# A helical minibinder against a DUF7352 domain

An isoleucine on a strand of the target was the most distinctive residue of this site, with greasy side chains from two binder helices gathered around it. The target was a DUF7352 domain-containing protein from a marine sediment metagenome, and our binder was an 89-residue miniprotein.

The target sequence: MKAVWKYPTKPDIFGHELPEGAQVVHFDMQHGEPTMWVLVDTDAPLDQRPFLVAGTGHELPVDARYIASCIDRELGLVWHLFEPLAGGH

The starting binder: MKSPKEILEELKKEFEEKVKEVKNRREFLKLLNKFVDIIREIVEEFMERPEFYSEEEVEKFRFKMLKFILEKWFEFVKEEEKRKKKKKQ

Predicted structure:
């Protein structure tokens, strides 16, 4: 079965346990926190996935796949969400 | 008083010792989340003392620590996958 679940994010890196094959579908401020919404298969086995949130202008520590951005209007910042990639390709 | 470079090397050593006790991806991400919280606190302390620490120094410290942790994650995942393949054979 498919569902959309939400997970907190925070600046720099963090990890979440997500159903396998989970896809981030929205990233926005909710209740003052940058939050990600993830399309999941609720029957899939769990996987351990790291993510990156970076402010505009910050260098990324590793190669990463861009996912989404959101505007934090209270702080006047823009947050960018990425998934880190293994080195090489 | 320790420099950002000295703290960086101490944290890397502490992380390497703690990761030896990690058995699976779930435990690794718990350790990762804990160390990133520690790094965030240290960065905040550096930023409170701009007469001693430039923004560039602090950003280099953050960057190097995050890169180190993520590279260890990818190494851990790769080694775990090798062990699973050997058991199957």
């Amino acid at each position: 079965m498919k569902a959309v679940w939400k997970y907190p994010t925070k600046p720099d890196i963090f990890g979440h346990e997500l159903p396998e094959g989970a896809q981030v579908v929205h990233f926005d401020m909710q209740h003052g926190e940058p939050t990600m919404w993830v399309l999941v298969d609720t029957d899939a086995p769990l996987d351990q996935r790291p993510f990156l949130v970076a402010g505009t202008g910050h260098e990324l520590p590793v190669d990463a796949r861009y996912i989404a951005s959101c505007i934090d209007r209270e702080l006047g910042l823009v947050w960018h969400l990425f998934e880190p990639l293994a080195g090489g390709h | 008083m320790k420099s950002p470079k000295e703290i960086l090397e101490e944290l890397k050593k502490e992380f390497e010792e703690k990761v030896k006790e990690v058995k699976n991806r779930r435990e690794f991400l718990k350790l990762l989340n804990k160390f990133v919280d520690i790094i965030r606190e240290i960065v905040e302390e550096f930023m409170e003392r701009p007469e001693f620490y430039s923004e560039e120094e602090v950003e280099k410290f953050r960057f190097k620590m995050l890169k180190f942790i993520l590279e260890k994650w990818f190494e851990f995942v790769k080694e775990e996958e090798k062990r699973k393949k050997k058991k199957k054979q």

That isoleucine was Ile13. The binder reached it with Leu32 and Val36 from helix 2, and with Leu66, Ile69 and Leu70 from helix 3. Around this core lay the target's prolines at 50, 61 and 84, and a scattering of charges, including Lys10, Asp12, Glu17 and Asp47.

Every structure and every effect you will meet here was computed, and none was confirmed by experiment. Each variant carried one substitution in the binder and was compared with the incumbent, the best design up to that point.

## Binder Arg40 and the length of helix 3

We began on helix 2 with Arg40Tyr, which was predicted to weaken binding. The arginine had hydrogen-bonded to the backbone of target Pro11, though it sat near the like charge of target Lys10. Tyrosine removed that repulsion, kept the Pro11 bond, and both touched and hydrogen-bonded to target Asp12. Binder Arg62 also settled against Asp12. On paper this looked like a gain, so the contacts did not explain the result.

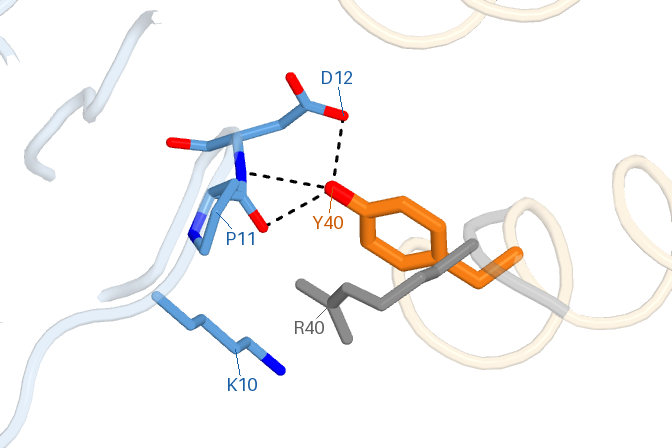
Arg40Tyr beside target Lys10, Pro11 and Asp12, with the old side chain in gray, the new one in orange and the target's residues in blue. These views use one predicted model apiece and draw its polar contacts as dashes; some don't hold up in repeat predictions, and the text doesn't count them.

With Glu59Gln, on helix 3, predicted binding was unchanged. This was the binder's own Glu59, which happened to share a number with a nearby target glutamate. Neither the acid nor the amide held a lasting contact with the target, so removing the charge presumably had little to act on.

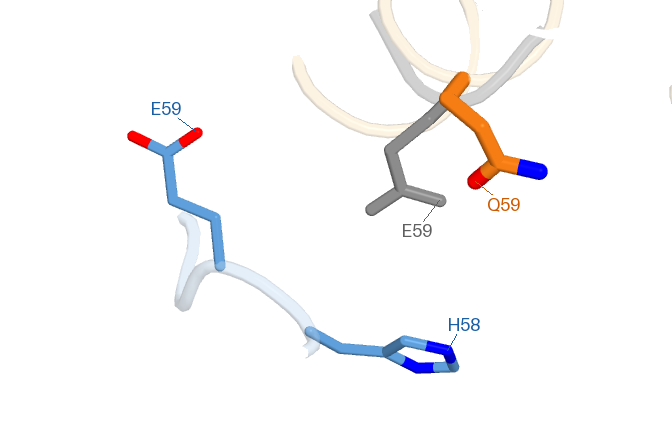
Binder Glu59Gln, shown with target His58 and Glu59.

Trp73Tyr, farther along that helix, left predicted binding weaker. The tryptophan had lain across target Gln48 and Pro50. Tyrosine stayed on the proline but traded the packing against Gln48 for a hydrogen bond to its backbone. The likely lesson was that the broad indole surface was worth more here than one polar bond.

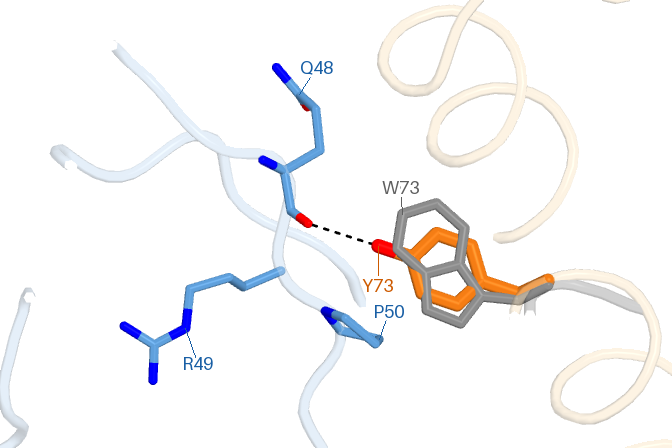
Trp73Tyr with target Gln48, Arg49 and Pro50.

Predicted binding was reduced by Leu70Trp. Leucine had nestled among target Ile13, Val62 and Pro84, in the hydrophobic heart of the site. With tryptophan, the binder could not be placed reliably, so I have no new contacts to describe. A reasonable guess was that the double ring was too large for the space.

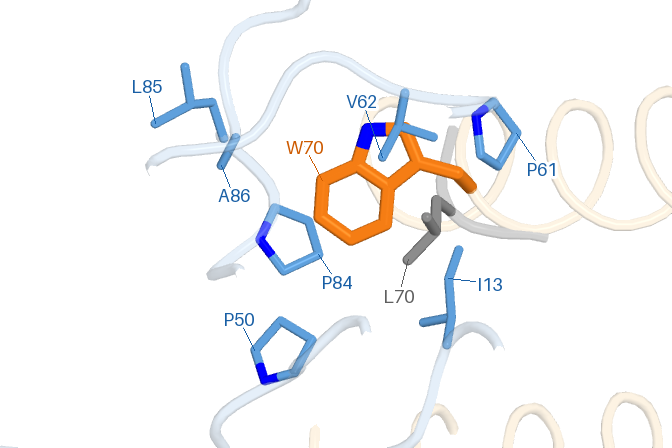
Leu70Trp among target Ile13, Pro50, Pro61, Val62, Pro84, Leu85 and Ala86.

Phe63Lys made no appreciable difference to predicted binding. The phenylalanine had covered the target loop of Glu59, Leu60 and Pro61. Lysine gave up Leu60, kept Pro61 and formed a salt bridge with the target's Glu59, whose backbone also accepted a hydrogen bond from binder Arg62. The polar gains seem to have roughly paid for the lost packing.

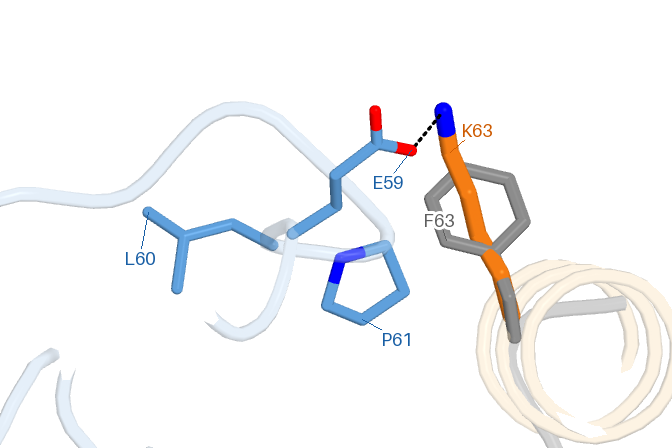
Phe63Lys at the target loop of Glu59, Leu60 and Pro61.

One helical turn away, Lys67Phe was predicted to weaken binding. Lysine had rested against target Pro61, and phenylalanine touched both Pro61 and Val62. An aromatic ring would normally suit such nonpolar neighbors, and the contacts offered no reason for the loss. Simply touching more of the target did not ensure a better prediction.

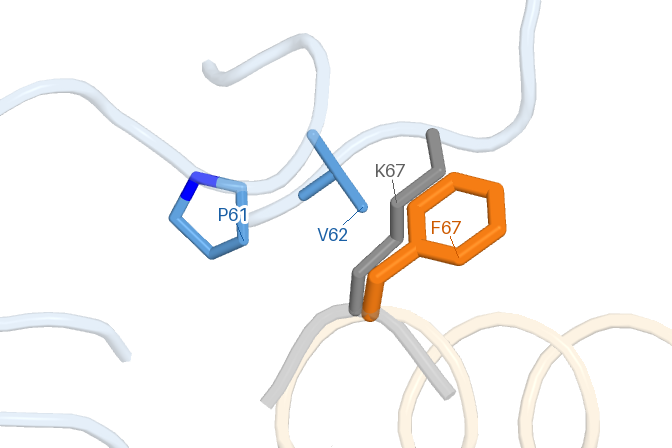
Lys67Phe next to target Pro61 and Val62.

## The acidic residues around the core

Back on helix 2, Arg26Ile gave weaker predicted binding. Arginine had formed a salt bridge with target Glu17. Isoleucine, short and uncharged, could only lean on target Gln48, which suggested that a small nonpolar contact was a poor exchange for the charge pair.

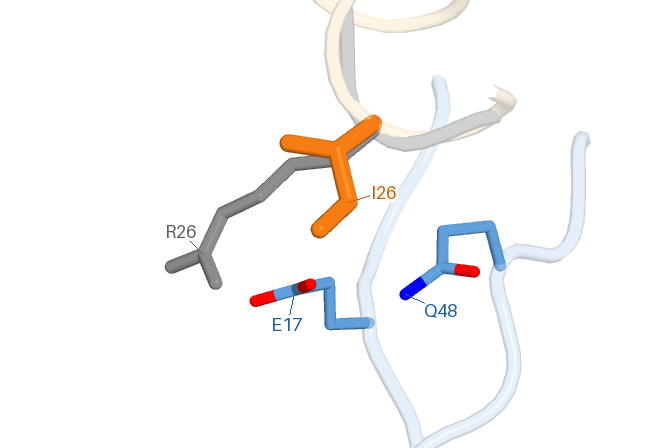
Arg26Ile with target Glu17 and Gln48.

Predicted binding held level with Glu59Phe. Where the binder's glutamate had found no regular partner, the phenyl ring merely grazed the target's Glu59. Even a large hydrophobic side chain apparently found too little surface to bury from this position.

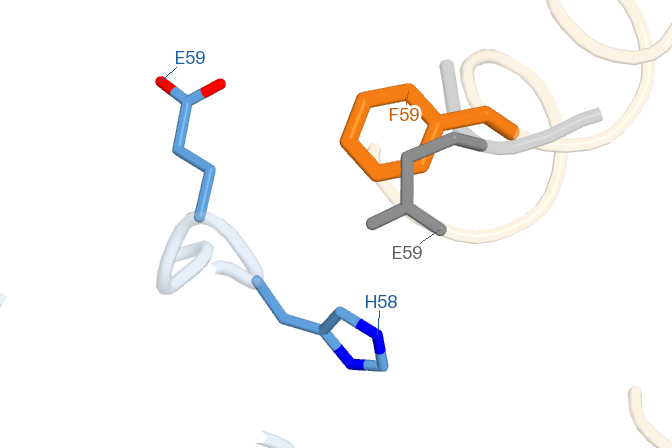
Binder Glu59Phe near target His58 and Glu59.

Arg62Lys, on helix 3, was predicted to strengthen binding, and this variant became the incumbent. Arginine had made a salt bridge with target Asp12. Lysine kept the bridge and also fitted snugly against the aspartate, while on helix 2 binder Arg40 gained a hydrogen bond to the backbone of target Ile13. I would infer that the slimmer cation let this region settle more closely without giving up its charge pair.

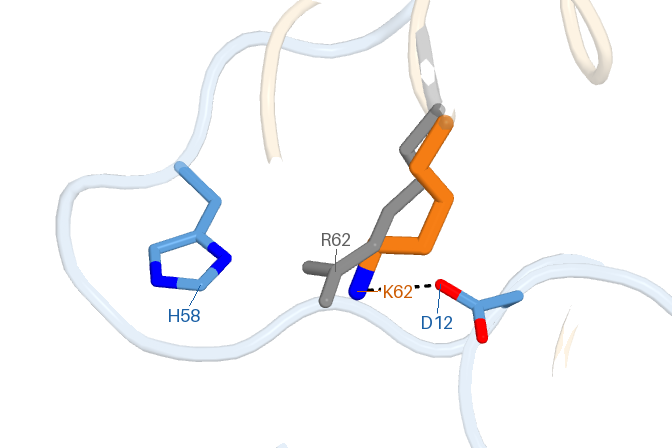
Arg62Lys with target Asp12 and His58.

On that Lys62 background, Arg26His reduced predicted binding. In the incumbent, Arg26 both paired with target Glu17 and touched Gln48, and histidine retained only the Gln48 contact. Histidine is shorter than arginine and mostly neutral at physiological pH. As with isoleucine, the missing salt bridge was the likeliest cause.

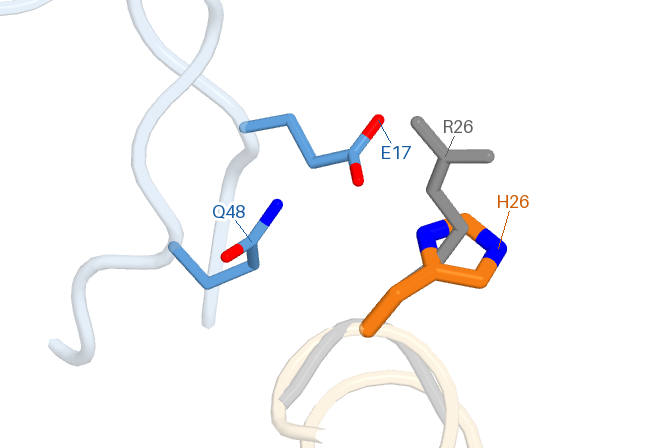
Arg26His alongside target Glu17 and Gln48.

Reversing a charge with Glu59Arg left predicted binding about where it was. The binder's glutamate now brushed target His58, and the arginine brushed the target's Glu59 without forming a salt bridge. Acid, amide, aromatic and base had all behaved alike, as you might expect at the very fringe of an interface.

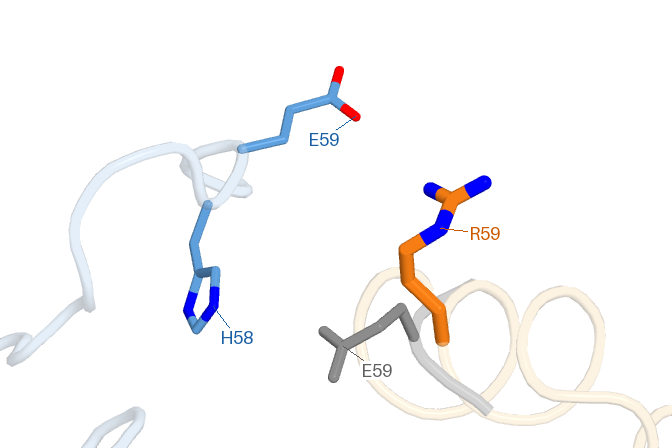
Binder Glu59Arg, drawn with target His58 and Glu59.

## Helix 3 against target Asp12, Ile13 and Pro61

For Ile69Met, predicted binding was weaker. The binder's isoleucine had pressed against target Ile13, whereas methionine made no consistent contact, and binder Arg40 lost its hydrogen bond to the Ile13 backbone. Both side chains are hydrophobic, so shape probably mattered: a stiff, branched residue may have supported this region better than a flexible, linear one.

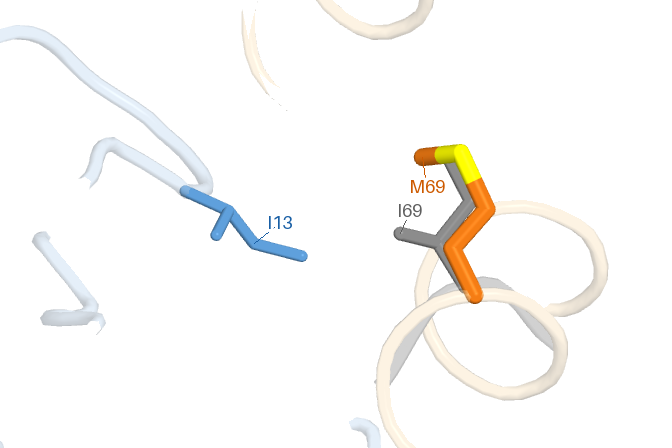
Ile69Met beside target Ile13.

Lys62Tyr was predicted to weaken binding. Tyrosine still lay against target Asp12, but offered a neutral hydrogen bond in place of the salt bridge. Elsewhere, binder Leu29 picked up target His16 and binder Lys67 came away from target Pro61. Taken with the arginine result, this suggested that position 62 was best served by a positive charge on a slender side chain.

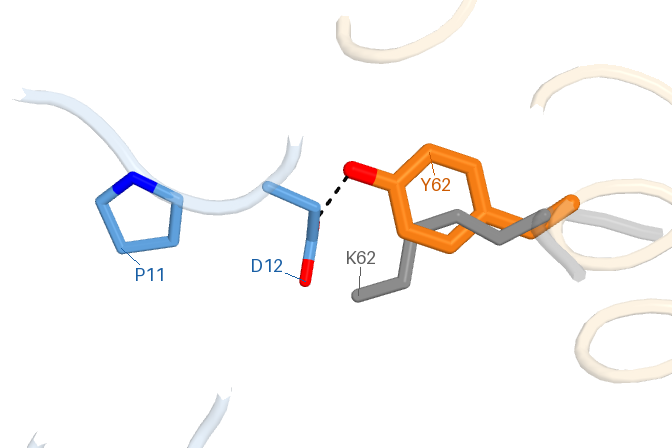
Lys62Tyr with target Pro11 and Asp12.

Next door, Phe63Trp lowered predicted binding. Tryptophan covered target Glu59, Leu60 and Pro61 just as phenylalanine had, and added a hydrogen bond to the Leu60 backbone. The only contact lost was far away, between binder Arg26 and target Gln48. Perhaps the larger ring shifted the binder slightly, but the local contacts did not account for the outcome.

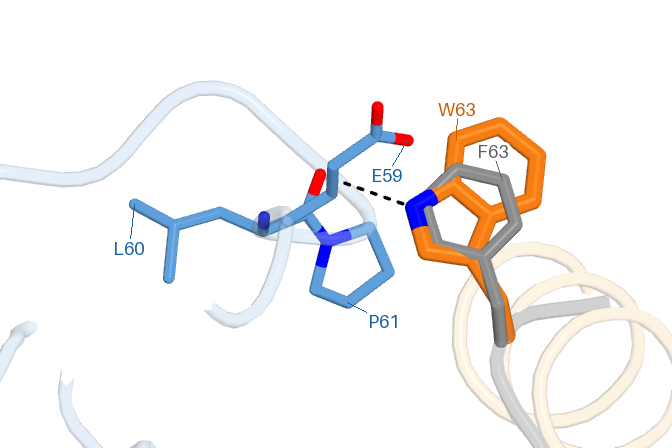
Phe63Trp over target Glu59, Leu60 and Pro61.

With the smaller ring of Phe63His, predicted binding was essentially unchanged. Histidine stayed on target Glu59 and Pro61 and let go of Leu60. Binder Arg26 again lost target Gln48, so that loss alone could hardly explain the tryptophan result. Position 63 seemed tolerant of quite different chemistries, with only the bulkiest one tried carrying a penalty.

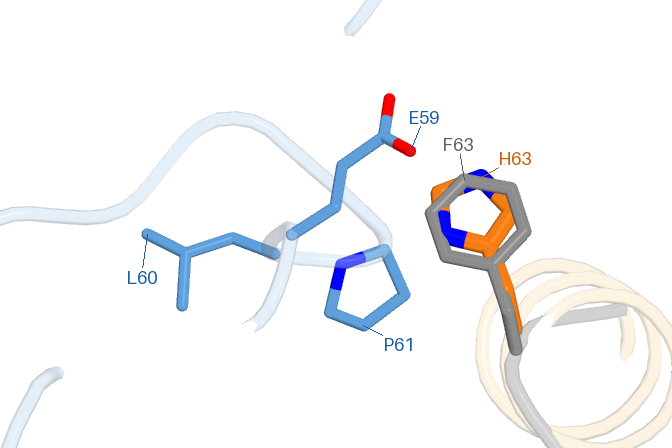
Phe63His against target Glu59, Leu60 and Pro61.

## Helix 2, from target Asp47 to Asp12

Arg25Tyr was predicted to weaken binding sharply. In the incumbent, Arg25 lay against target Gln48, though it no longer showed the salt bridge to Asp47 seen in the starting design. The tyrosine variant yielded no trustworthy model of the complex. Any explanation was therefore tentative, but a rigid, neutral ring may have been ill suited to a spot beside an aspartate.

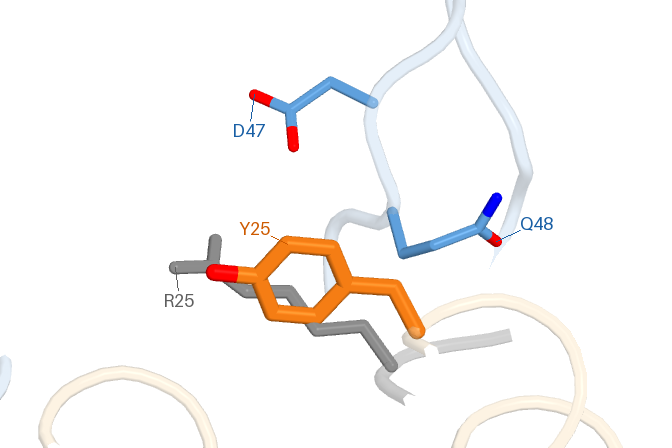
Arg25Tyr near target Asp47 and Gln48.

Predicted binding was improved by Arg25Lys, which joined Lys62 in the new incumbent. Lysine preserved the arginine's contact with target Gln48 and restored the salt bridge to Asp47. Binder Leu29 also reached target His16, while binder Ile69 slipped off target Ile13. The recovered charge pair plausibly drove the gain, helped by a small resettling of the helices.

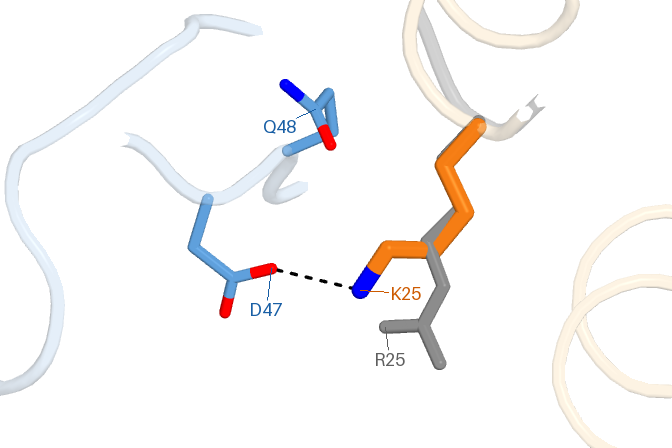
Arg25Lys with target Asp47 and Gln48.

Ile39Met made predicted binding weaker. Isoleucine had not engaged the target in any sustained way, and the longer methionine reached target Asp12. Binder Ile69 regained target Ile13, but binder Lys62 lost its close fit against Asp12. Methionine may have crowded the lysine, placing a nonpolar group beside a carboxylate that already had a better partner.

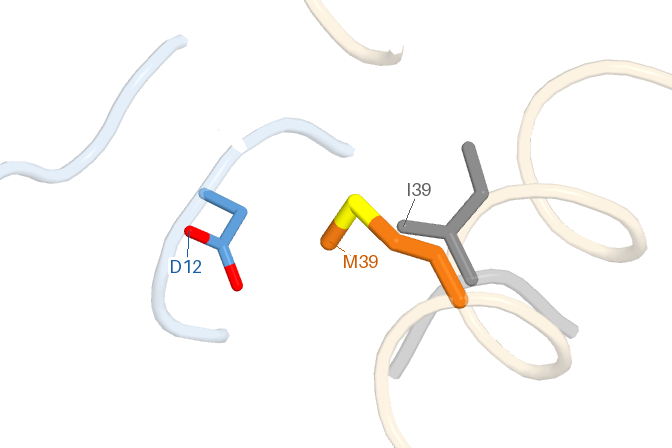
Ile39Met next to target Asp12.

## The interface as a whole

The best design overall carried Arg62Lys and Arg25Lys. Its predicted binding was far stronger than that of the starting binder, and its interface was modelled with confidence.

Its sequence: MKSPKEILEELKKEFEEKVKEVKNKREFLKLLNKFVDIIREIVEEFMERPEFYSEEEVEKFKFKMLKFILEKWFEFVKEEEKRKKKKKQ

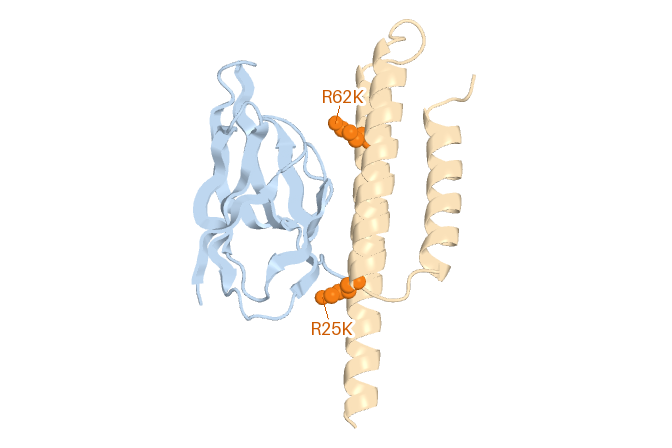
The whole final complex, with the target in pale blue, the binder in pale orange and the side chains that differ from the start as orange spheres.

So what did this target want? The predictions favored a well-fitted hydrophobic core, with binder Leu32, Val36, Leu66 and Leu70 around target Ile13 and the broad ring of Trp73 over target Gln48 and Pro50. Binder Leu29 and Phe74 extended the packing, while Asn33 bonded to the target's Gly15 backbone and Asp37 paired with its Lys10. Of these, only positions 70 and 73 were varied, so the case for the rest came from contacts alone.

Around the core, the predictions favored positive charge facing the target's acids, and specifically lysine at binder positions 25 and 62, opposite Asp47 and Asp12. Arginine was preferred to the alternatives tried at 40, where it bonded to the target backbone, and at 26, although its bridge to target Glu17 was absent from the final model. Position 63 accepted phenylalanine, histidine or lysine against target Pro61, and position 59 was indifferent to everything tried.

The choices to avoid, by these predictions, were tryptophan at binder positions 63 and 70, a smaller ring at 73, methionine for isoleucine at 39 or 69, and uncharged replacements for the basic residues at 25, 26, 40, 62 and 67. Extra contacts were an unreliable guide, and the predictions favored keeping each charge while refining its fit.